Mutating a minibinder against a sigma-70 region 2 protein

The target was a bacterial RNA polymerase sigma-70 region 2 domain-containing protein.

Target sequence: MKIDIQDKELKNYLVTLYFSDDLNETENNFILKNYIQNKDEKERKEKEKILIEGNLKKVINVAIKYRTPELNLIELIREGNKGLIYAVKNWTPDISENFTNYIYWNIEGFILNYIIKKEKELEKK

Starting binder, the first template: QSKEELFEKLLRRKRRRNGDDGGGDDDDMEQFLKALLQIFDDEDLEEFYEMVDEMEDNEDVREEILLEFVFDDQ

Co-folded model of the target and the binder:
């Protein structure tokens, strides 16, 4: 039979990320400066999307550390992406001085919460 | 051929597209490609490279994948 459907979905996503424009810390900070105080909802949503897309590779780099035979990497990546999205939507200078550390903390936090829930489900069986 | 050669080809290809900005020690792209070496065996990495070739000019497809995988999960 052909390749595993799950492997193909993962490969399609990873190929897509290869072409994404990454944001370094300086570029993130520049966009954030204008995002937090921007009163135009359309511009804010566009900057939000740029911030999320520019940091998606960080989710991969965190998620791979938690891969196990029982935990599909795709699921870990999806949960990490939710953490990144949450961080972008909620970051302010008052919460954290460092945006990059804040997104890593949330990516990892969402992944760990997912793992804890899955471990409880597997133990129940 | 080898994973190391494919890794270098992919990294070099991306850097040519972005210009000569090869200074970052904590480059997200480099760390991402290193993660791929942990995920993929040689056959998978060759397929990945072929898919990069196929997807380069398919921006609409790439946007759809991002929408579904990242944004449409809500």
């Amino acid at each position: 039979m052909k390749i595993d459907i799950q492997d193909k979905e993962l490969k399609n996503y990873l190929v897509t990320l290869y072409f994404s424009d990454d944001l370094n810390e300086t570029e993130n900070n520049f966009i954030l400066k204008n995002y937090i105080q921007n009163k135009d909802e359309k511009e804010r949503k566009e900057k939000e999307k740029i911030l999320i897309e520019g940091n998606l590779k960080k989710v991969i780099n965190v998620a791979i550390k938690y891969r196990t035979p029982e935990l599909n990497l795709i699921e870990l990546i999806r949960e990490g992406n939710k953490g990144l999205i949450y961080a972008v939507k909620n970051w302010t200078p008052d919460i954290s001085e460092n945006f990059t550390n804040y997104i890593y903390w949330n990516i990892e936090g969402f992944i760990l919460n997912y793992i804890i829930k899955k471990e409880k489900e597997l133990e129940k069986k | 051929q080898s994973k190391e050669e494919l890794f270098e080809k992919l990294l070099r290809r991306k850097r040519r597209r972005n210009g000569d900005d090869g200074g970052g020690d904590d480059d997200d792209m480099e760390q991402f490609l290193k993660a791929l070496l942990q995920i993929f065996d040689d056959e998978d990495l060759e397929e990945f490279y072929e898919m990069v070739d196929e997807m380069e000019d398919n921006e609409d497809v790439r946007e759809e994948i991002l929408l579904e995988f990242v944004f449409d999960d809500q």

All structures and effects on binding described here were computed, and none was measured in an experiment.

The first mutant carried the binder mutations Gly24Glu, Asp44Gln and Met51Ile, and predicted affinity held about level. Gln44 stayed against target Lys11 but, being uncharged, gave up the salt bridge. Ile51 kept methionine's contacts with target Lys11 and Val15 while losing Asn12. Position 24 had no lasting partner in either form.

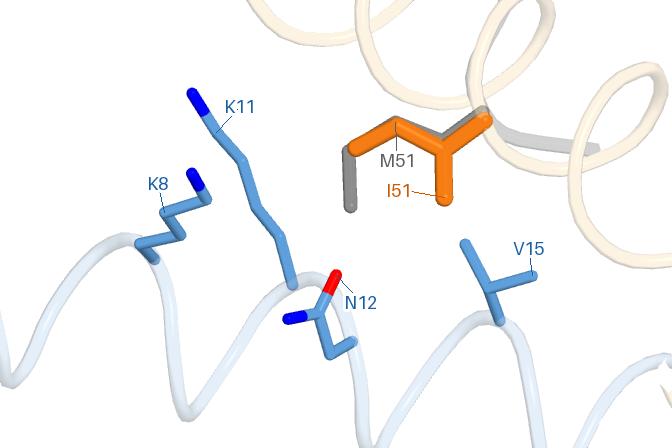
Met51Ile near target Lys11, Asn12 and Val15, with the old side chain gray, the new one orange and target residues blue. In every panel, a dashed line is a polar contact in that particular model; the discussion ignores those that don't recur across predictions.

With Asp28Val, Ala35Leu, Ile39Arg and Phe48Leu, predicted affinity fell steeply. The mutant could not be placed reliably, leaving only the old contacts as clues. It probably suffered from removing the salt bridge to target Lys58, putting a charge against target Ile64 and Leu73, or shrinking the side chain that covered target Leu14, Val15 and Tyr18.

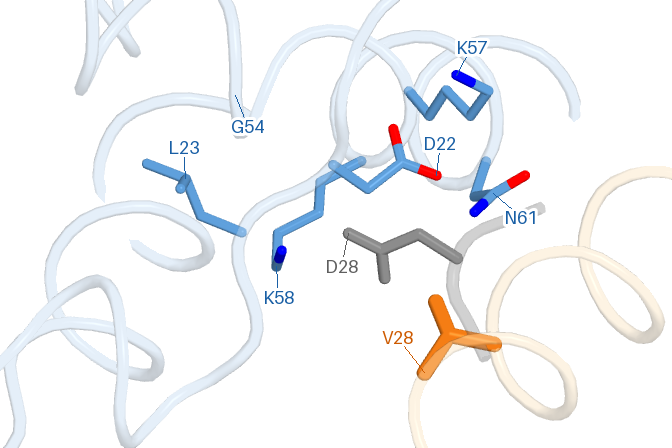
Asp28Val, overlaid on the template's pose, near target Asp22, Lys57 and Lys58.

The combination of Phe40Asp, Val52Ala, Glu56Tyr and Phe69Trp was far inferior by the score. The binder shifted, position 40 let go of target Lys11 and Leu14, and position 52 lost target Tyr18. Tyr56 still met target Phe19, and Trp69 added target Leu10 and Asn81 to its partners, but the loss of hydrophobic packing elsewhere apparently mattered more.

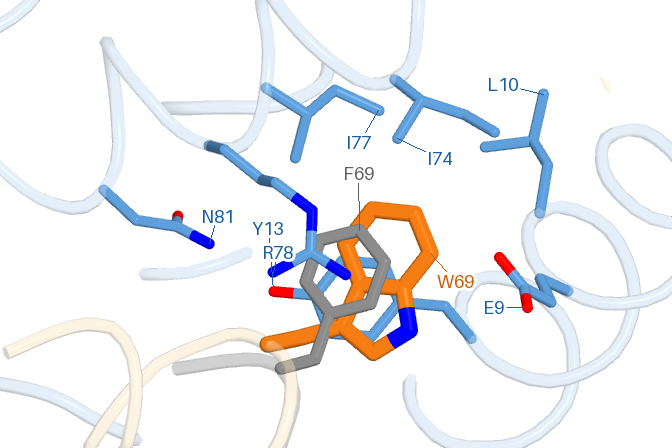
Phe69Trp among target Tyr13, Ile74, Ile77, Arg78 and Asn81.

Lys14Leu, Phe32Lys, Glu47Val and Phe48Trp together had a strongly negative predicted effect. No trustworthy model of the complex emerged. In the template, Lys14 hydrogen-bonded to the target backbone, Glu47 paired with target Lys11, and Phe32 lay against target Leu14, Leu17, Tyr18 and Ile60. Removing those polar links and bringing a charge into a greasy site were both plausible costs.

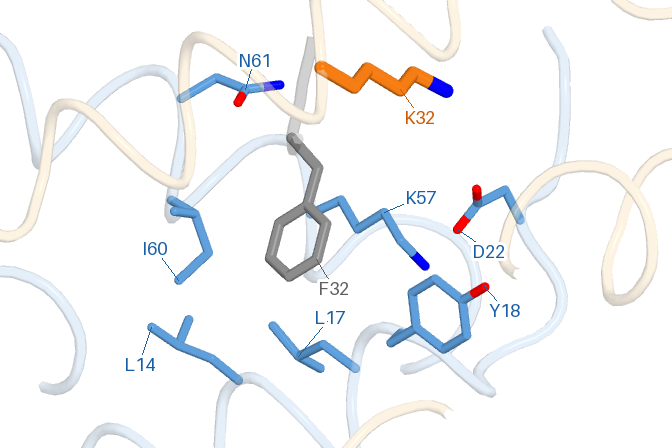
Phe32Lys, overlaid on the template's pose, near target Leu14, Leu17, Tyr18 and Ile60.

Next came Arg13Tyr, Phe32Val, Ile39Arg and Phe48Tyr, a set expected to hurt binding severely. Of the former partners of Phe32, the small valine retained only target Ile60. Arg39 traded packing with target Ile64 and Leu73 for a likely repulsion from target Arg67. Tyr48 hydrogen-bonded to the backbone of target Leu14 but left target Tyr18, and Tyr13 found no stable partner.

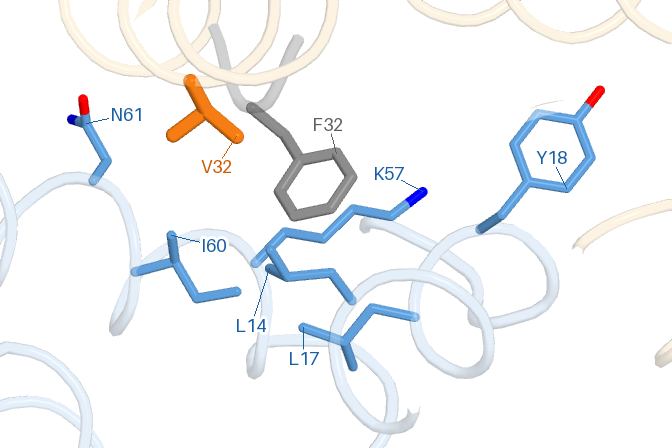
Phe32Val beside target Leu14, Leu17, Tyr18 and Ile60.

For Arg17Ala, Leu36Phe, Ile39Phe and Arg62Ala, predicted affinity fell. Both arginines had rested against target Phe19, which neither alanine reached. The new rings at 36 and 39 kept target Leu14 and Ile64, respectively, but binder Phe32 and Leu33 came away from target Tyr18, suggesting that the extra bulk disturbed the seating of the second helix.

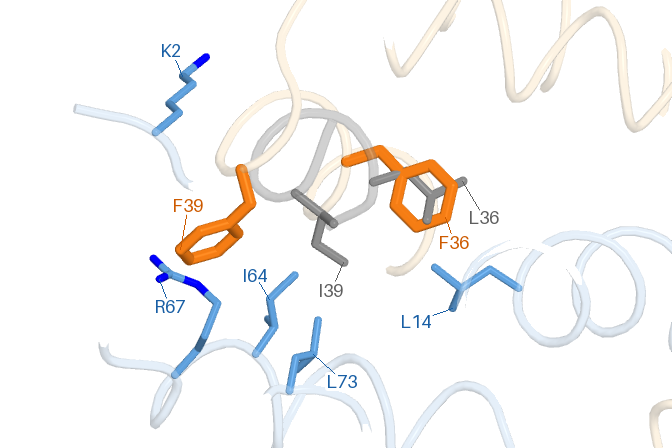
Ile39Phe and Leu36Phe with target Leu14, Ile64, Arg67 and Leu73.

A mutant bearing Lys14Arg, Ala35Leu and Ile65Val roughly equalled the template by the score. Arg14 gained a salt bridge to target Asp21, and Leu35 settled against target Ile60, Asn61 and Ile64, which alanine had only grazed. These gains may have been offset as Val65 lost target Asn12 and Thr16 and binder Asp28 lost its bridge to target Lys58.

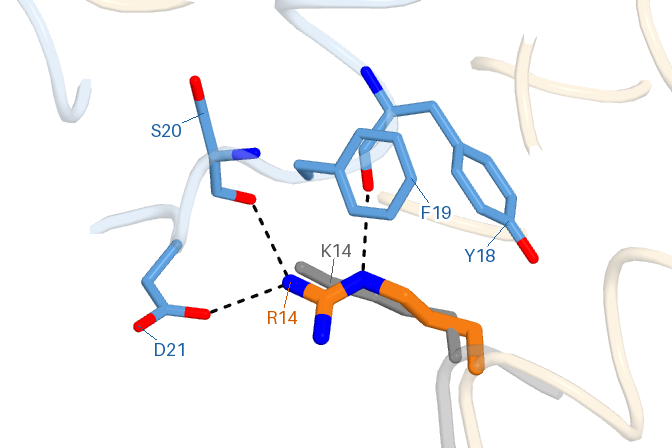
Lys14Arg beside target Tyr18, Phe19, Ser20 and Asp21.

When Lys14Arg and Ile65Val were joined instead by Met29Thr, the predicted effect was again neutral. Arg14 once more paired with target Asp21, while Thr29 exchanged methionine's packing against target Tyr18 and Lys57 for a hydrogen bond to target Asp22. Val65 fell short of target Asn12. Polar gains seemed to balance packing losses.

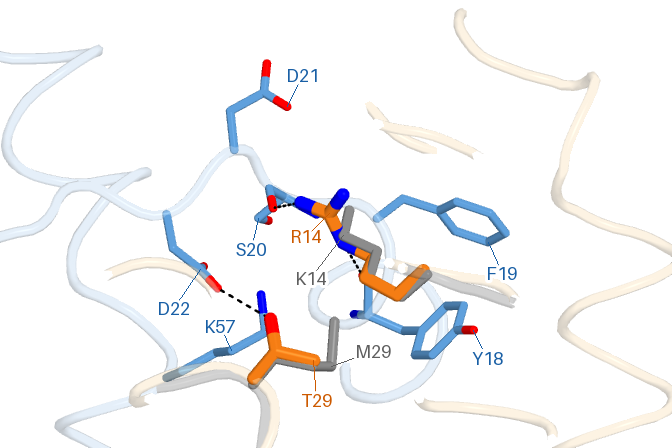
Lys14Arg and Met29Thr near target Tyr18, Asp21, Asp22 and Lys57.

Lys14Val, Asp28Tyr, Val52Phe and Phe71Tyr gave a mutant that was inferior by the score. Valine could not supply lysine's hydrogen bonds to the target backbone from Tyr18 to Ser20, and Tyr28 touched target Lys58 without a complementary charge. These losses probably outweighed the new contact of Phe52 with target Val15 and the hydrogen bond from Tyr71 to target Glu53.

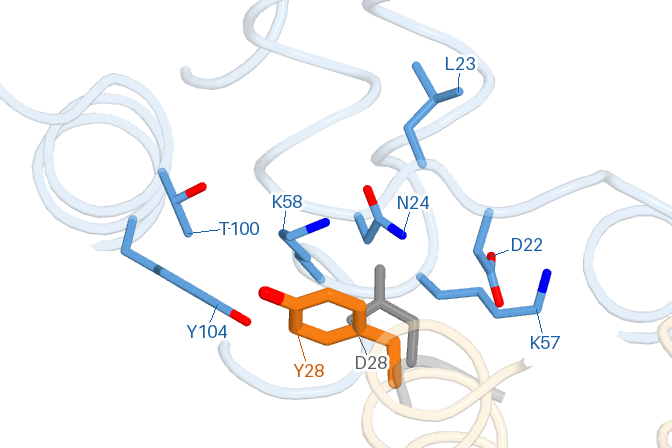
Asp28Tyr near target Asp22, Lys57 and Lys58.

With Lys14Arg, Asp44Gln and Glu63Arg, predicted affinity rose, and this mutant became the template. Arg14 bridged to target Asp21, and Gln44 moved from target Lys11 to Lys2 and the backbone of Ile3. Whereas Glu63 had lacked a regular partner, Arg63 formed a salt bridge with target Glu53. Since the other two mutations had appeared in neutral mutants, the charge reversal was the likeliest contributor, although it was never tested alone.

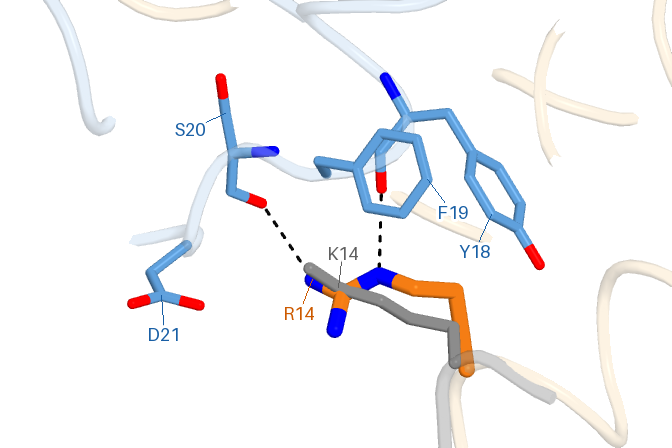
Lys14Arg with target Tyr18, Phe19, Ser20 and Asp21.

On the new template, Asp26Ser, Gln38Glu, Glu47Gln and Leu67Ile were expected neither to help nor to hurt. Ser26 gained a hydrogen bond to target Asp22, and Gln47 held target Lys11 by a hydrogen bond in place of a salt bridge. Glu38 only brushed target Ile64, and Ile67 had no persistent contact. These modest exchanges apparently cancelled out.

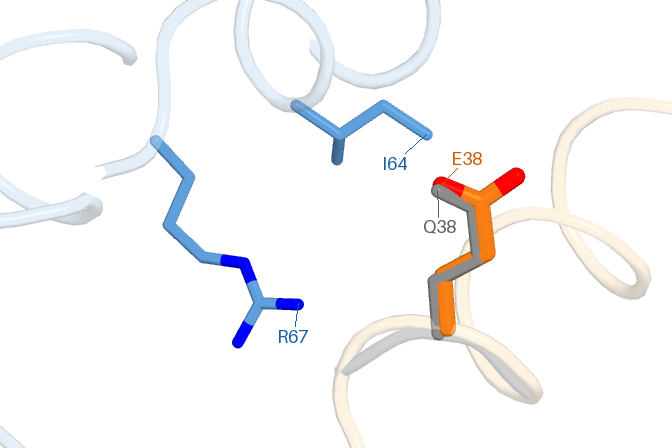
Gln38Glu beside target Ile64 and Arg67.

The predicted effect of Leu10Ile, Phe32Leu and Glu56Lys was negative. Ile10 lost leucine's hold on target Tyr18, while Lys56 remained against target Phe19. Leu32 kept target Leu17, Tyr18 and Lys57 but no longer reached Leu14 or Ile60, suggesting that this broad patch called for size as well as hydrophobicity.

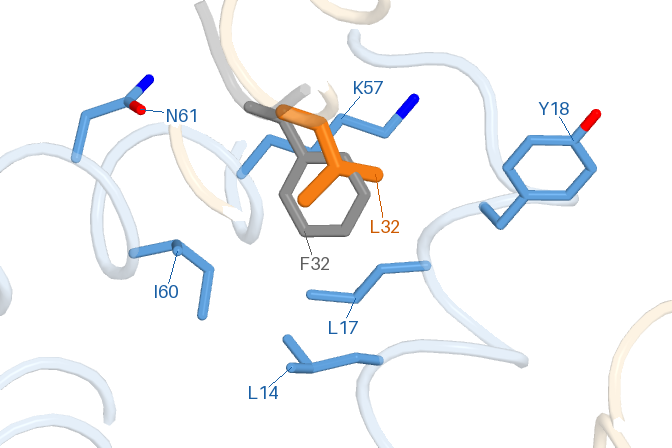
Phe32Leu among target Leu14, Leu17, Tyr18, Lys57 and Ile60.

Introducing Gln38Glu, Val52Phe and Arg63Tyr made predicted affinity fall sharply. Glu38 still lay against target Ile64, and Phe52 added target Val15. Tyr63 hydrogen-bonded to target Lys49 but forfeited the salt bridge to target Glu53. That loss fitted a useful role for Arg63, although Val52Phe, now present in two poorer mutants, may have shared the blame.

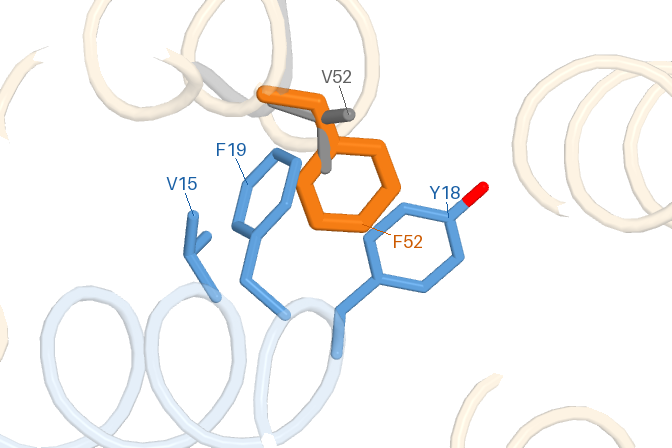
Val52Phe against target Val15, Tyr18 and Phe19.

The mutant with Arg14Lys, Asp26Glu, Met29Phe and Phe32Lys was greatly inferior by the score. In a shifted pose, Lys32 lay by target Asn61 and Ile64, while Phe29 took over part of the vacated patch at target Leu17, Lys57 and Ile60. Lys14 lacked the bridge to target Asp21, and Glu26 paired with target Lys57 but approached the acidic Asp21 and Asp22. The relocated ring seemed a poor substitute for Phe32.

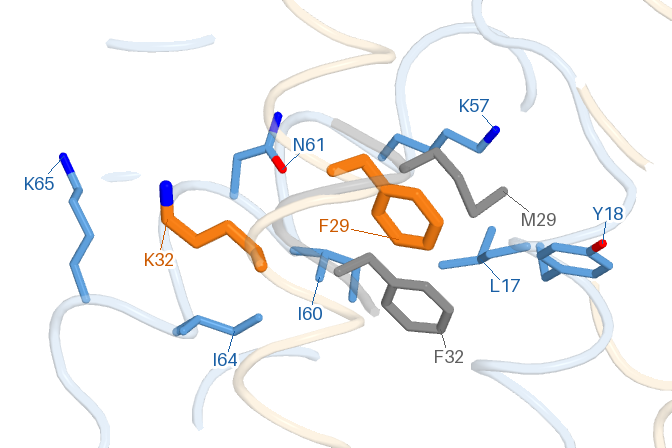
Phe32Lys and Met29Phe near target Leu17, Lys57, Ile60 and Ile64, with the template overlaid on the mutant's pose.

Asp25Lys, Met29Thr, Ala35Leu and Met51Ile produced a mutant superior by the score, and all four were carried forward. Position 25, previously unengaged, now reached target Asp21, the backbone of Asp22 and, through a salt bridge, Glu27. Leu35 covered target Ile60, Asn61 and Ile64, Ile51 retained target Lys11 and Val15, and Thr29 gave up methionine's contacts. Only Asp25Lys had not appeared in a neutral mutant, so its match to this acidic region was a plausible cause, perhaps aided by the packing of Leu35.

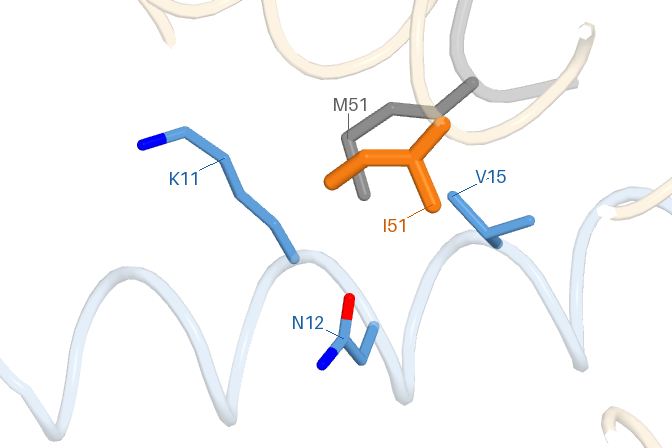
Met51Ile beside target Lys11, Asn12 and Val15.

Leu6Ile, Ile39Val, Ile65Val and Asp73Glu left predicted affinity essentially unchanged, and the template was kept. Val39 preserved packing with target Ile64 and Leu73, as did Val65 with target Asn12 and Thr16. Position 6 stayed out of the interface, and a new salt bridge from Glu73 to target Lys49 brought no evident net gain.

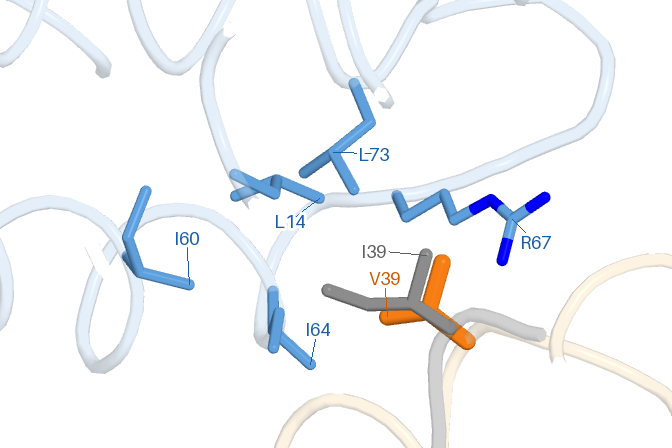
Ile39Val near target Ile64, Arg67 and Leu73.

The best design by the score thus carried Lys14Arg, Asp25Lys, Met29Thr, Ala35Leu, Asp44Gln, Met51Ile and Glu63Arg, and its interface was modelled with confidence.

Final sequence: QSKEELFEKLLRRRRRRNGDDGGGKDDDTEQFLKLLLQIFDDEQLEEFYEIVDEMEDNEDVRREILLEFVFDDQ

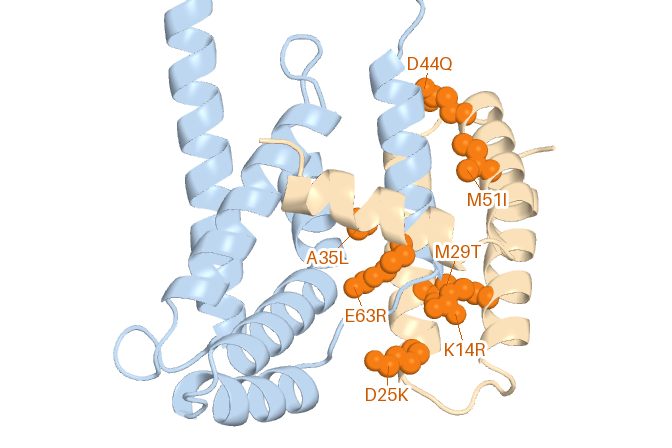
The final complex, with the target pale blue, the binder pale orange and side chains that differ from the start as orange spheres.

The predictions favored a binder with broad hydrophobic cover over target Leu14, Val15, Leu17, Tyr18 and Phe19, supplied by binder Phe32, Leu36, Phe40, Phe48 and Val52. Aliphatic side chains at binder positions 35 and 39 suited the surface around target Ile64, while binder Leu66, Phe69, Val70 and Phe71 extended the packing along the fourth helix. Around this core, the favored designs placed positive side chains at 14, 25 and 63, facing target Asp21, Glu27 and Glu53, and kept binder Asp28 near target Lys57. Positions 29, 44, 51 and 65 tolerated modest changes.

Because mutations always came in groups, the role of each remained an inference. Taken together, the predictions argued against shrinking Phe32, putting charges at 32, 39 or 40, removing the hydrogen-bond donor at 14 or the positive charge at 63, and loosening the cover over target Tyr18 and Phe19.